User: The target is a signal peptide-containing protein: MKLKILTLTISTLMLLGGCTKQAEPEAAEVDYKAQFEESDRKIGEFLDQLDNPNTPQDVKVKILCHDYPEVYKTQYMPALIKISPKPYTEEKLLSDLKSATDYYKDAFGIKCNQ
The starting binder is a nanobody: DVQLVESGGGLVQPGGSLRLSCAASGFTVNDYAMGWFRQAPGKEREFIGAISPFSSNTYYAVSEKGRFTISRDNSKNTLYLQMNSLRPEDTAVYYCAASAAVGRRGLRDNVDYWGQGTLVTVSS

This is the structural model for those sequences.
């Protein structure tokens, strides 16, 4: 009776037949850590392009006004908050984003359209 | 209490290498943006580079690109700065820093905790 658990929820088992305990919590934790690392890498690439003087101005505008905030708000920030909610709050992380993008907007004379 | 203690500074010849350590207590180094700054005599404190929380992604000030490497050893709760091809201009007090501010500008603009510093002298 109590054998229960995970095995017969076969639909969950496709984790390697292992139907094992590790699937649920590890999958969730790995997902957010992987999401954070990948989005952090993407943001690093955006920032490398912004720091490269050969990057065209229209590419800089697209990054600052769209791509960087998009990846940050939809991937980076949610993952970081899930991983470590105590030091990383939405308000703080949005403030950090504003500081970073304002620095580049001022440096390049960029104003984003509403 | 939070404490950052740098070590590994000293006298080194031009062209030499040195590895600085920053032992942390009171928090886990993997949970924060961590990085290094330096201050040469008569100059402003200067950002060297940082490592992101929860990853191995690093970034550096343009002036230090290629000579310095930041790494973290979570099992020892310690941050490292590997410095190669040292020049007399690298003579400074080197500081470890930690911040919950993230992104490339986060640690540069908002440090939560500073170490006390370790002196590096590059001289013949």
């Amino acid at each position: 009776m109590k054998l229960k658990i995970l095995t017969l929820t076969i639909s969950t088992l496709m984790l390697l037949g292992g139907c094992t305990k590790q699937a649920e919590p590890e999958a969730a934790e790995v997902d957010y850590k992987a999401q954070f690392e990948e989005s952090d890498r993407k943001i690093g690439e955006f920032l490398d392009q912004l720091d490269n003087p050969n990057t065209p101005q229209d590419v800089k505008v697209k990054i600052l006004c769209h791509d960087y905030p998009e990846v940050y708000k939809t991937q980076y920030m949610p993952a970081l908050i899930k991983i470590s909610p105590k030091p990383y709050t939405e308000e703080k992380l949005l403030s950090d984003l504003k500081s970073a993008t304002d620095y580049y907007k001022d440096a390049f004379g960029i104003k984003c359209n509403q | 209490d939070v404490q950052l203690v740098e070590s590994g500074g000293g006298l080194v010849q031009p062209g030499g290498s040195l590895r600085l350590s920053c032992a942390a207590s009171g928090f886990t180094v993997n949970d924060y943006a961590m990085g290094w700054f330096r201050q040469a005599p008569g100059k402003e404190r200067e950002f060297i580079g940082a490592i992101s929380p929860f990853s191995s992604n690093t970034y550096y000030a343009v002036s230090e690109k290629g000579r310095f490497t930041i790494s973290r050893d979570n099992s020892k709760n310690t941050l490292y700065l590997q410095m190669n091809s040292l020049r007399p201009e690298d003579t400074a007090v080197y500081y470890c820093a930690a911040s919950a501010a993230v992104g490339r500008r986060g640690l540069r603009d908002n440090v939560d905790y500073w170490g006390q510093g370790t002196l590096v002298t590059v001289s013949s």
Where do they meet?

Advisor: The nanobody's CDR loops cover a mostly helical surface, including the target's acidic Asp40 and hydrophobic Phe36, Leu80 and Ile83. Numbering is sequential along each chain. All structures and binding outcomes here are computed, not measured.

User: Does the first round, P53K, A101H, R104N and R105F, sacrifice binding strength?

Advisor: Yes, predicted strength falls sharply, and no reliable pose emerges. Binder Arg104 originally pairs with target Asp48 and Asp51, so losing its charge may hurt, but any of the four substitutions could be responsible.

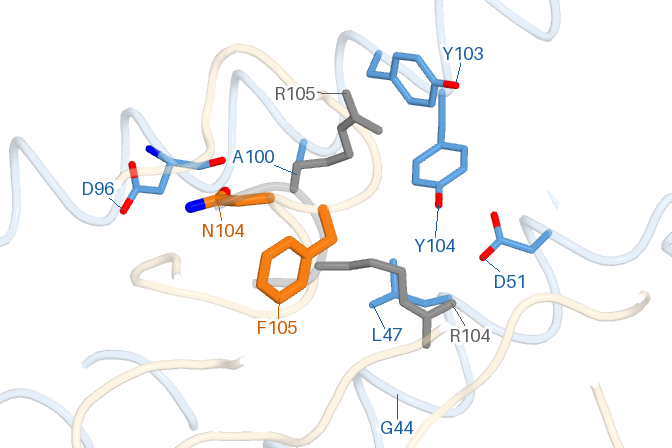
R104N and R105F near target Asp51 and Tyr103, with old side chains gray, new ones orange and target residues blue. Here and below, any dashes link polar atoms that lie close in one sampled model; a bond that most other predictions lack is treated as absent in the text.

User: Do S52T and S55N favor or disfavor binding?

Advisor: They strongly disfavor predicted binding, leaving the placement uncertain. In CDR2, Ser52 hydrogen-bonds to target Asp40 and Ser55 rests against target Glu37. Larger side chains may not fit there.

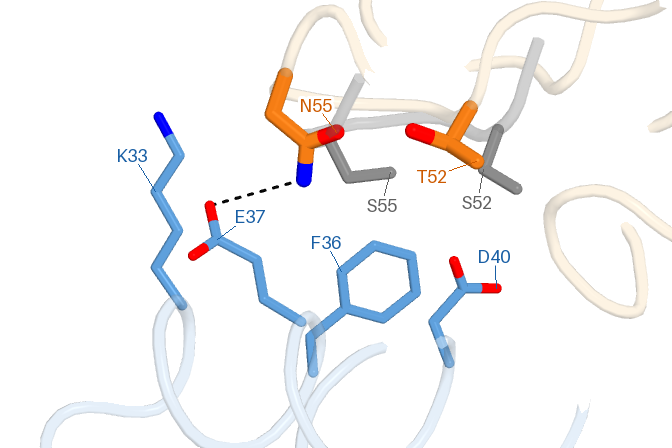
S55N and S52T beside target Glu37 and Asp40.

User: Predict the consequence of N57R and R105K for target engagement.

Advisor: Probably weaker engagement. Binder Arg57 replaces a hydrogen bond to target Asp40 with a salt bridge, but nearby target Arg41 may repel it. Binder residue 105 trades target Ala100 and Tyr103 for Tyr104.

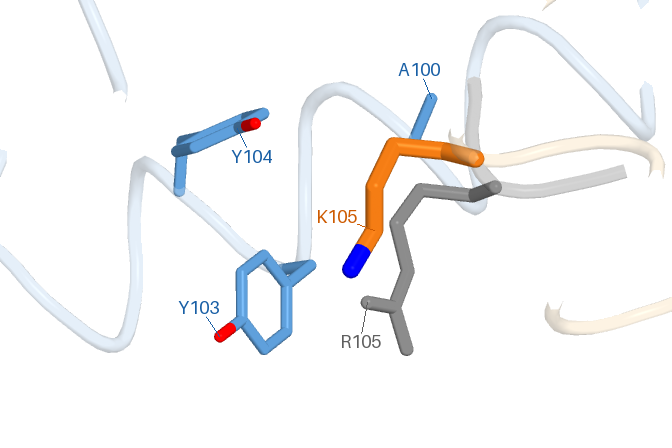
R105K with target Ala100, Tyr103 and Tyr104.

User: Would G103I tighten or loosen the starting design's grip?

Advisor: Tighten it, by prediction, making this the best design so far. In CDR3, Gly103 only grazes target Tyr76, and isoleucine finds no consistent partner, so direct contacts don't explain the gain. Elsewhere, binder Tyr59 gains a hydrogen bond to target Asp40.

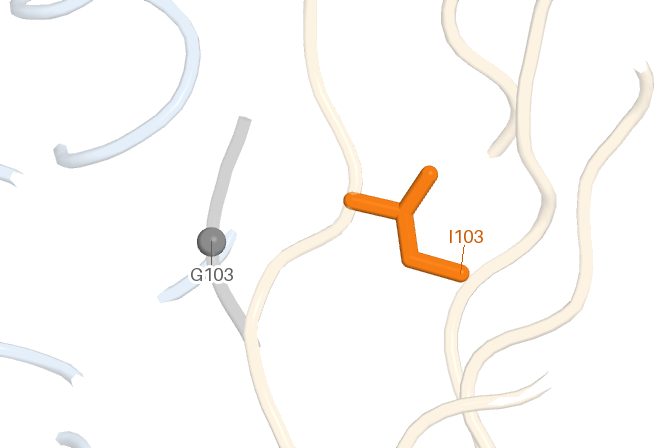
G103I, with the old binder laid onto the new pose and no target residue close enough to draw.

User: With G103I kept, do D31Y and F54L sacrifice strength?

Advisor: Yes, predicted strength drops. In CDR1, residue 31 keeps its backbone hydrogen bond to target Tyr88. Binder Leu54 touches target Phe36 and Ile83 but loses phenylalanine's contacts with Lys33, Leu80, Ser84 and Tyr88, a plausible cost of its smaller size.

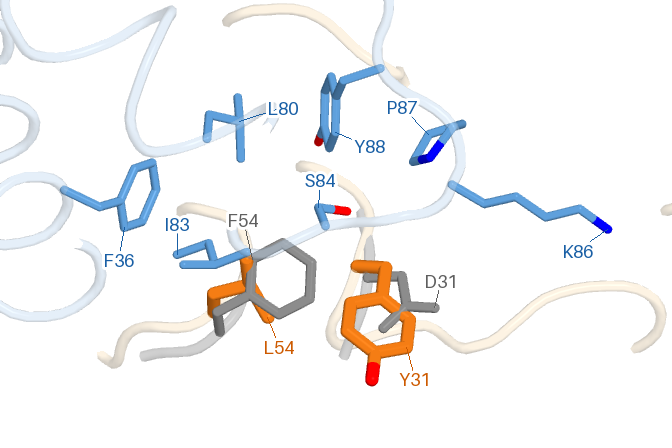
F54L and D31Y near target Phe36, Ile83 and Tyr88.

User: Comment on whether L107V favors binding.

Advisor: It is predicted to make little difference, so leucine stays. Both side chains touch target Ala100, and valine adds Ser99, while binder Arg105 loses contact with target Asp51.

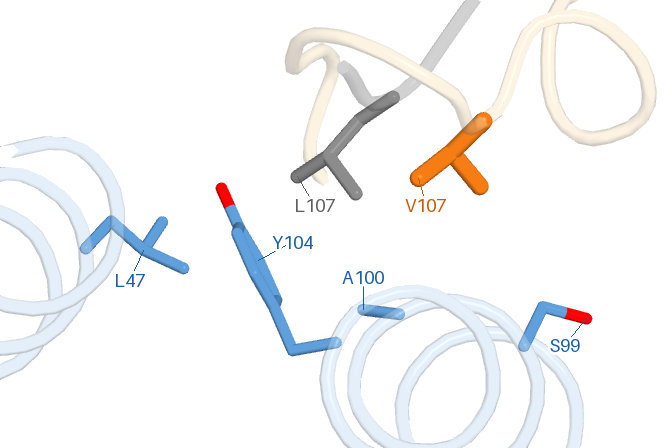
L107V beside target Ser99 and Ala100.

User: What would P53L and G106V do to engagement?

Advisor: Probably weaken it greatly. Binder Leu53 adds target Leu80, and Val106 meets target Ala100, Tyr103 and Tyr104. However, the pose shifts: binder Asp31 loses its bond to target Tyr88, and Phe54 leaves target Leu80 and Ser84. The added bulk may displace useful contacts.

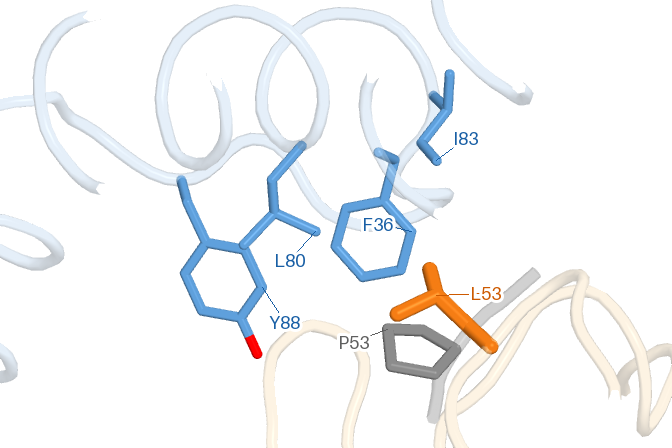
P53L with target Phe36 and Leu80.

User: Would A100Y tighten or loosen the grip?

Advisor: Neither, likely, and it is not kept. At this CDR3 position, alanine and tyrosine both lie against target Pro87, Tyr88 and Lys92. The ring finds no new partner.

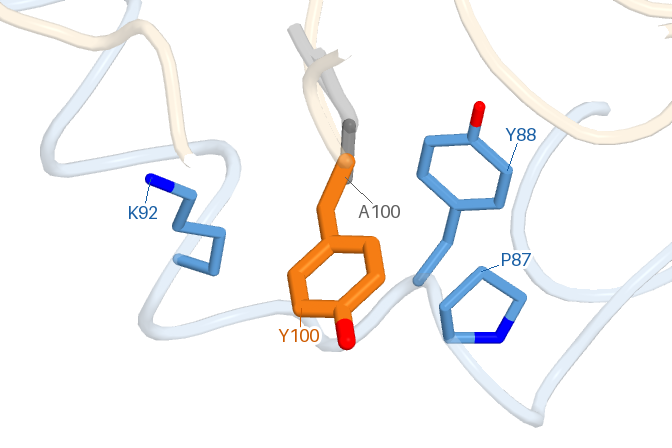
A100Y against target Pro87, Tyr88 and Lys92.

User: Does Y32V sacrifice strength?

Advisor: No, predicted strength is preserved, though tyrosine stays. Valine gives up target Pro87 and only brushes Tyr88, suggesting that this CDR1 contact contributes little in the current pose.

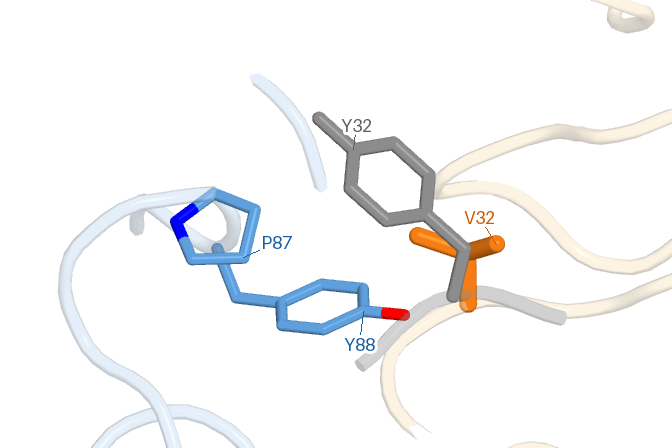
Y32V near target Pro87 and Tyr88.

User: Do D31G and A101Y favor or disfavor binding?

Advisor: They are predicted to disfavor it. Binder Gly31 retains the backbone bond to target Tyr88, and Tyr101, like alanine, touches target Asp96. The cost may be indirect, as binder Phe54 and Val102 lose target Tyr88 and Tyr76, respectively.

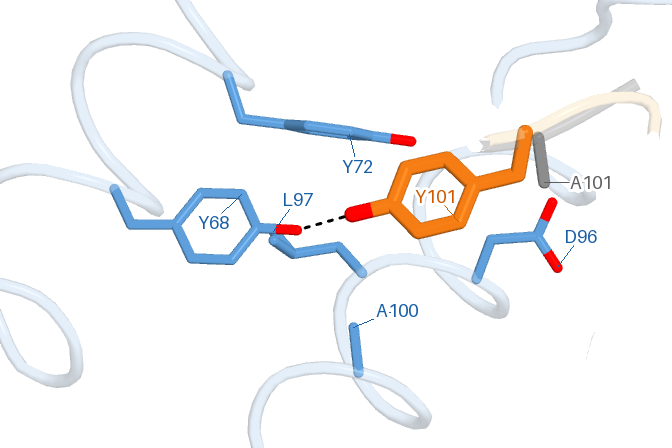
A101Y among target Tyr72, Asp96 and Leu97.

User: Predict the consequence of D31Y, P53M, F54L and A100E together.

Advisor: Probably stronger engagement, and all four join G103I in the best design so far. The pose shifts, and binder Glu100 forms a salt bridge with target Lys86. Binder Tyr31 lies against target Pro85 and Lys86, and Leu54 against target Phe36, Ile83 and Ser84, while binder Met53 makes only glancing contact. Binder Ser55 now hydrogen-bonds to target Asp40.

D31Y and F54L fare worse as a pair, so P53M, A100E or both appear to make the difference.

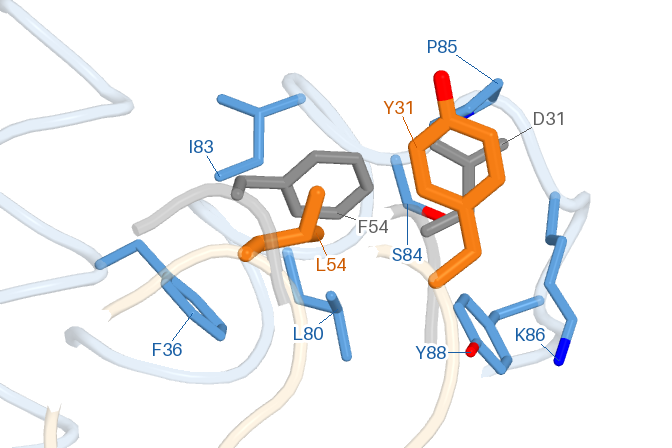
F54L and D31Y with target Phe36, Ile83, Pro85 and Lys86.

User: Would adding Y32V, S52P, N57S and R105N tighten or loosen the grip?

Advisor: Loosen it greatly, by prediction, with no dependable pose. Binder Ser52 and Asn57 both hydrogen-bond to target Asp40 beforehand. Proline lacks a hydroxyl and serine is shorter than asparagine, which may break those bonds. Binder Tyr32's contact with target Lys86 and Arg105's with target Tyr103 and Tyr104 are also at risk.

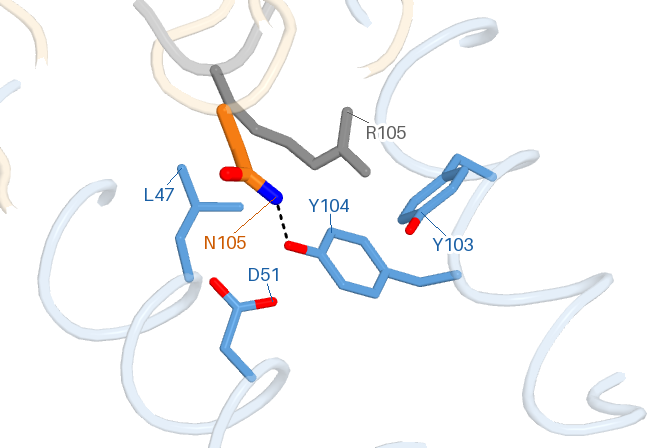
R105N near target Leu47, Tyr103 and Tyr104.

User: Do Y32D and Y59F sacrifice strength?

Advisor: Yes, the predicted loss is large. Binder Phe59 keeps target Leu47 but lacks the hydroxyl to bond with Asp51, and binder Asp32 hardly reaches target Lys86, where tyrosine rests. The pose shifts, breaking binder Ser52's bond to target Asp40. Either substitution could be the cause.

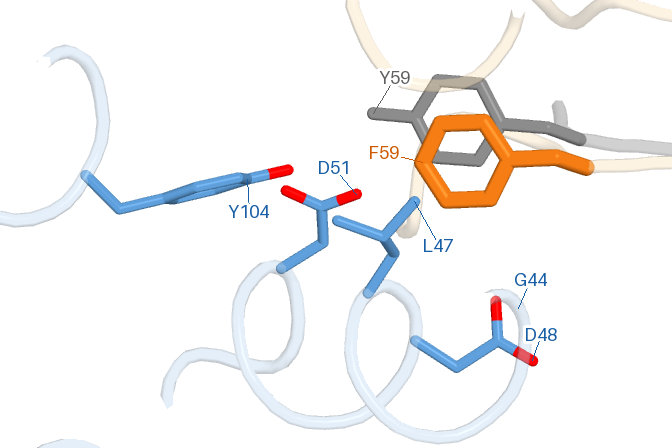
Y59F beside target Leu47 and Asp51.

User: Comment on whether I103M with D109H favors binding.

Advisor: The pair disfavors predicted binding. By now binder Ile103 nestles against target Ile43, Tyr72 and Tyr76, and methionine does likewise. Binder His109 gains contact with target Tyr103, while Val102 loses packing against target Tyr76. These contacts don't clearly explain the decline.

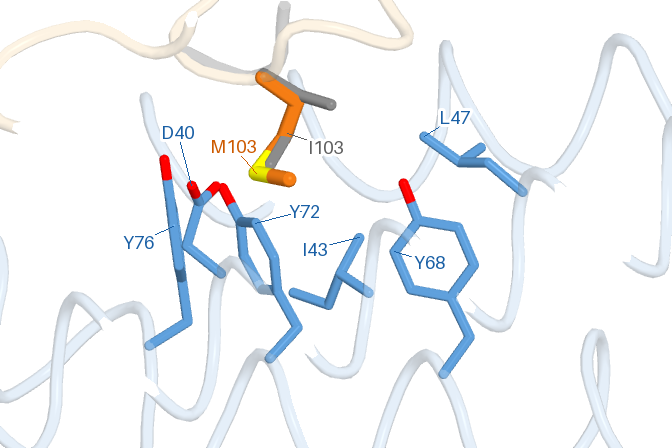
I103M among target Ile43, Tyr72 and Tyr76.

User: What would S55R do to engagement?

Advisor: Probably weaken it severely, as no convincing pose remains. Binder Ser55 hydrogen-bonds to target Asp40. Arginine offers a complementary charge, but is presumably too long for this spot.

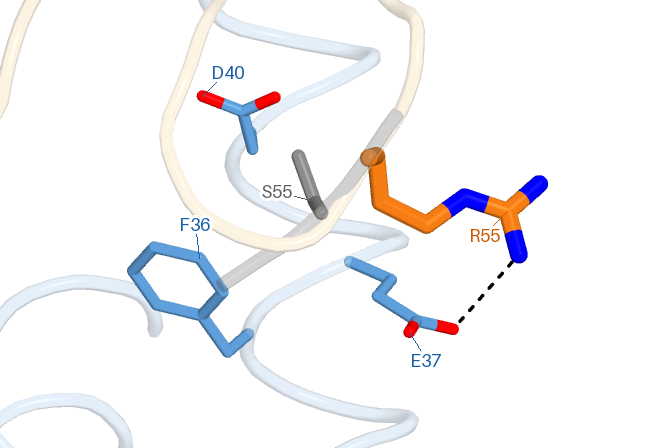
S55R near target Phe36, Glu37 and Asp40.

User: Would Y32I, S52W, V102W and R108I tighten or loosen the grip?

Advisor: Loosen it greatly, in a prediction that cannot place the binder reliably. Binder Val102 sits among target Tyr76, Leu80, Tyr88, Leu93 and Asp96, and Ser52 bonds to target Asp40. Tryptophan could crowd either site, though no substitution is isolated here.

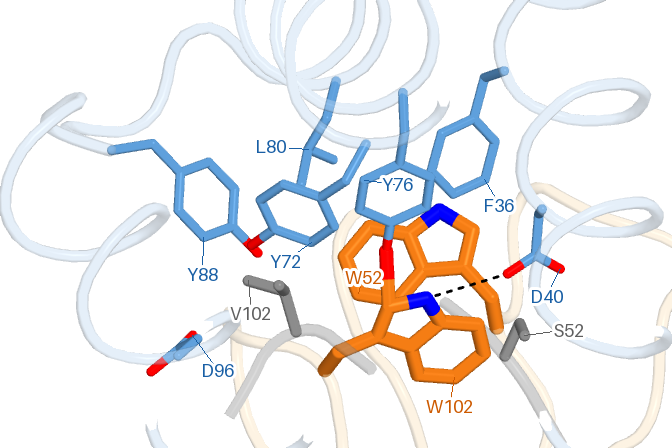
V102W and S52W with target Asp40, Tyr76, Leu80 and Tyr88.

User: Do Y59N and I103L sacrifice strength?

Advisor: No, predicted strength improves, and both are kept. Binder Asn59 still touches target Leu47, but swaps the hydrogen bond to target Asp51 for bonds to Asp48 and the Gly44 backbone. Binder Leu103 retains target Ile43, Tyr72 and Tyr76. The compact amide may suit this helix better, although leucine's shape could also contribute.

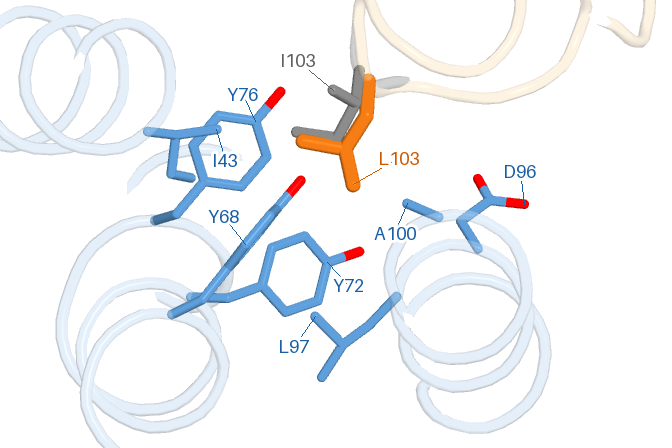
I103L among target Ile43, Tyr72 and Tyr76.

User: Which design is best overall?

Advisor: The one carrying D31Y, P53M, F54L, Y59N, A100E and G103L, predicted to bind far better than the start: DVQLVESGGGLVQPGGSLRLSCAASGFTVNYYAMGWFRQAPGKEREFIGAISMLSSNTNYAVSEKGRFTISRDNSKNTLYLQMNSLRPEDTAVYYCAASEAVLRRGLRDNVDYWGQGTLVTVSS

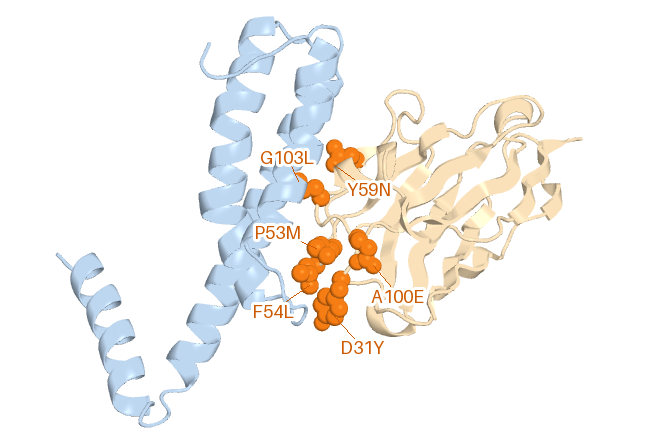
The final complex, with the target pale blue, the binder pale orange and side chains that differ from the start as orange spheres.

User: What does this target want from a binder?

Advisor: The predictions favor small polar side chains around target Asp40, supplied by binder Ser52, Ser55 and Asn57, with Arg104 adding a salt bridge. Binder Asn59 extends the hydrogen bonding to target Asp48, and Glu100 pairs with target Lys86.

They also favor medium-sized hydrophobic residues: binder Leu54 against target Phe36 and Ile83, Val102 against target Leu80, Tyr88 and Leu93, and Leu103 against target Ile43, Tyr72 and Tyr76. Binder Tyr31 and Tyr32 cover target Pro85 and Lys86, while Arg105 lies along target Tyr103 and Tyr104.

They argue most directly against arginine at binder position 55. Replacing binder Ser52, Asn57 or Arg105, or enlarging Val102, also looks risky, although that evidence comes only from combined substitutions.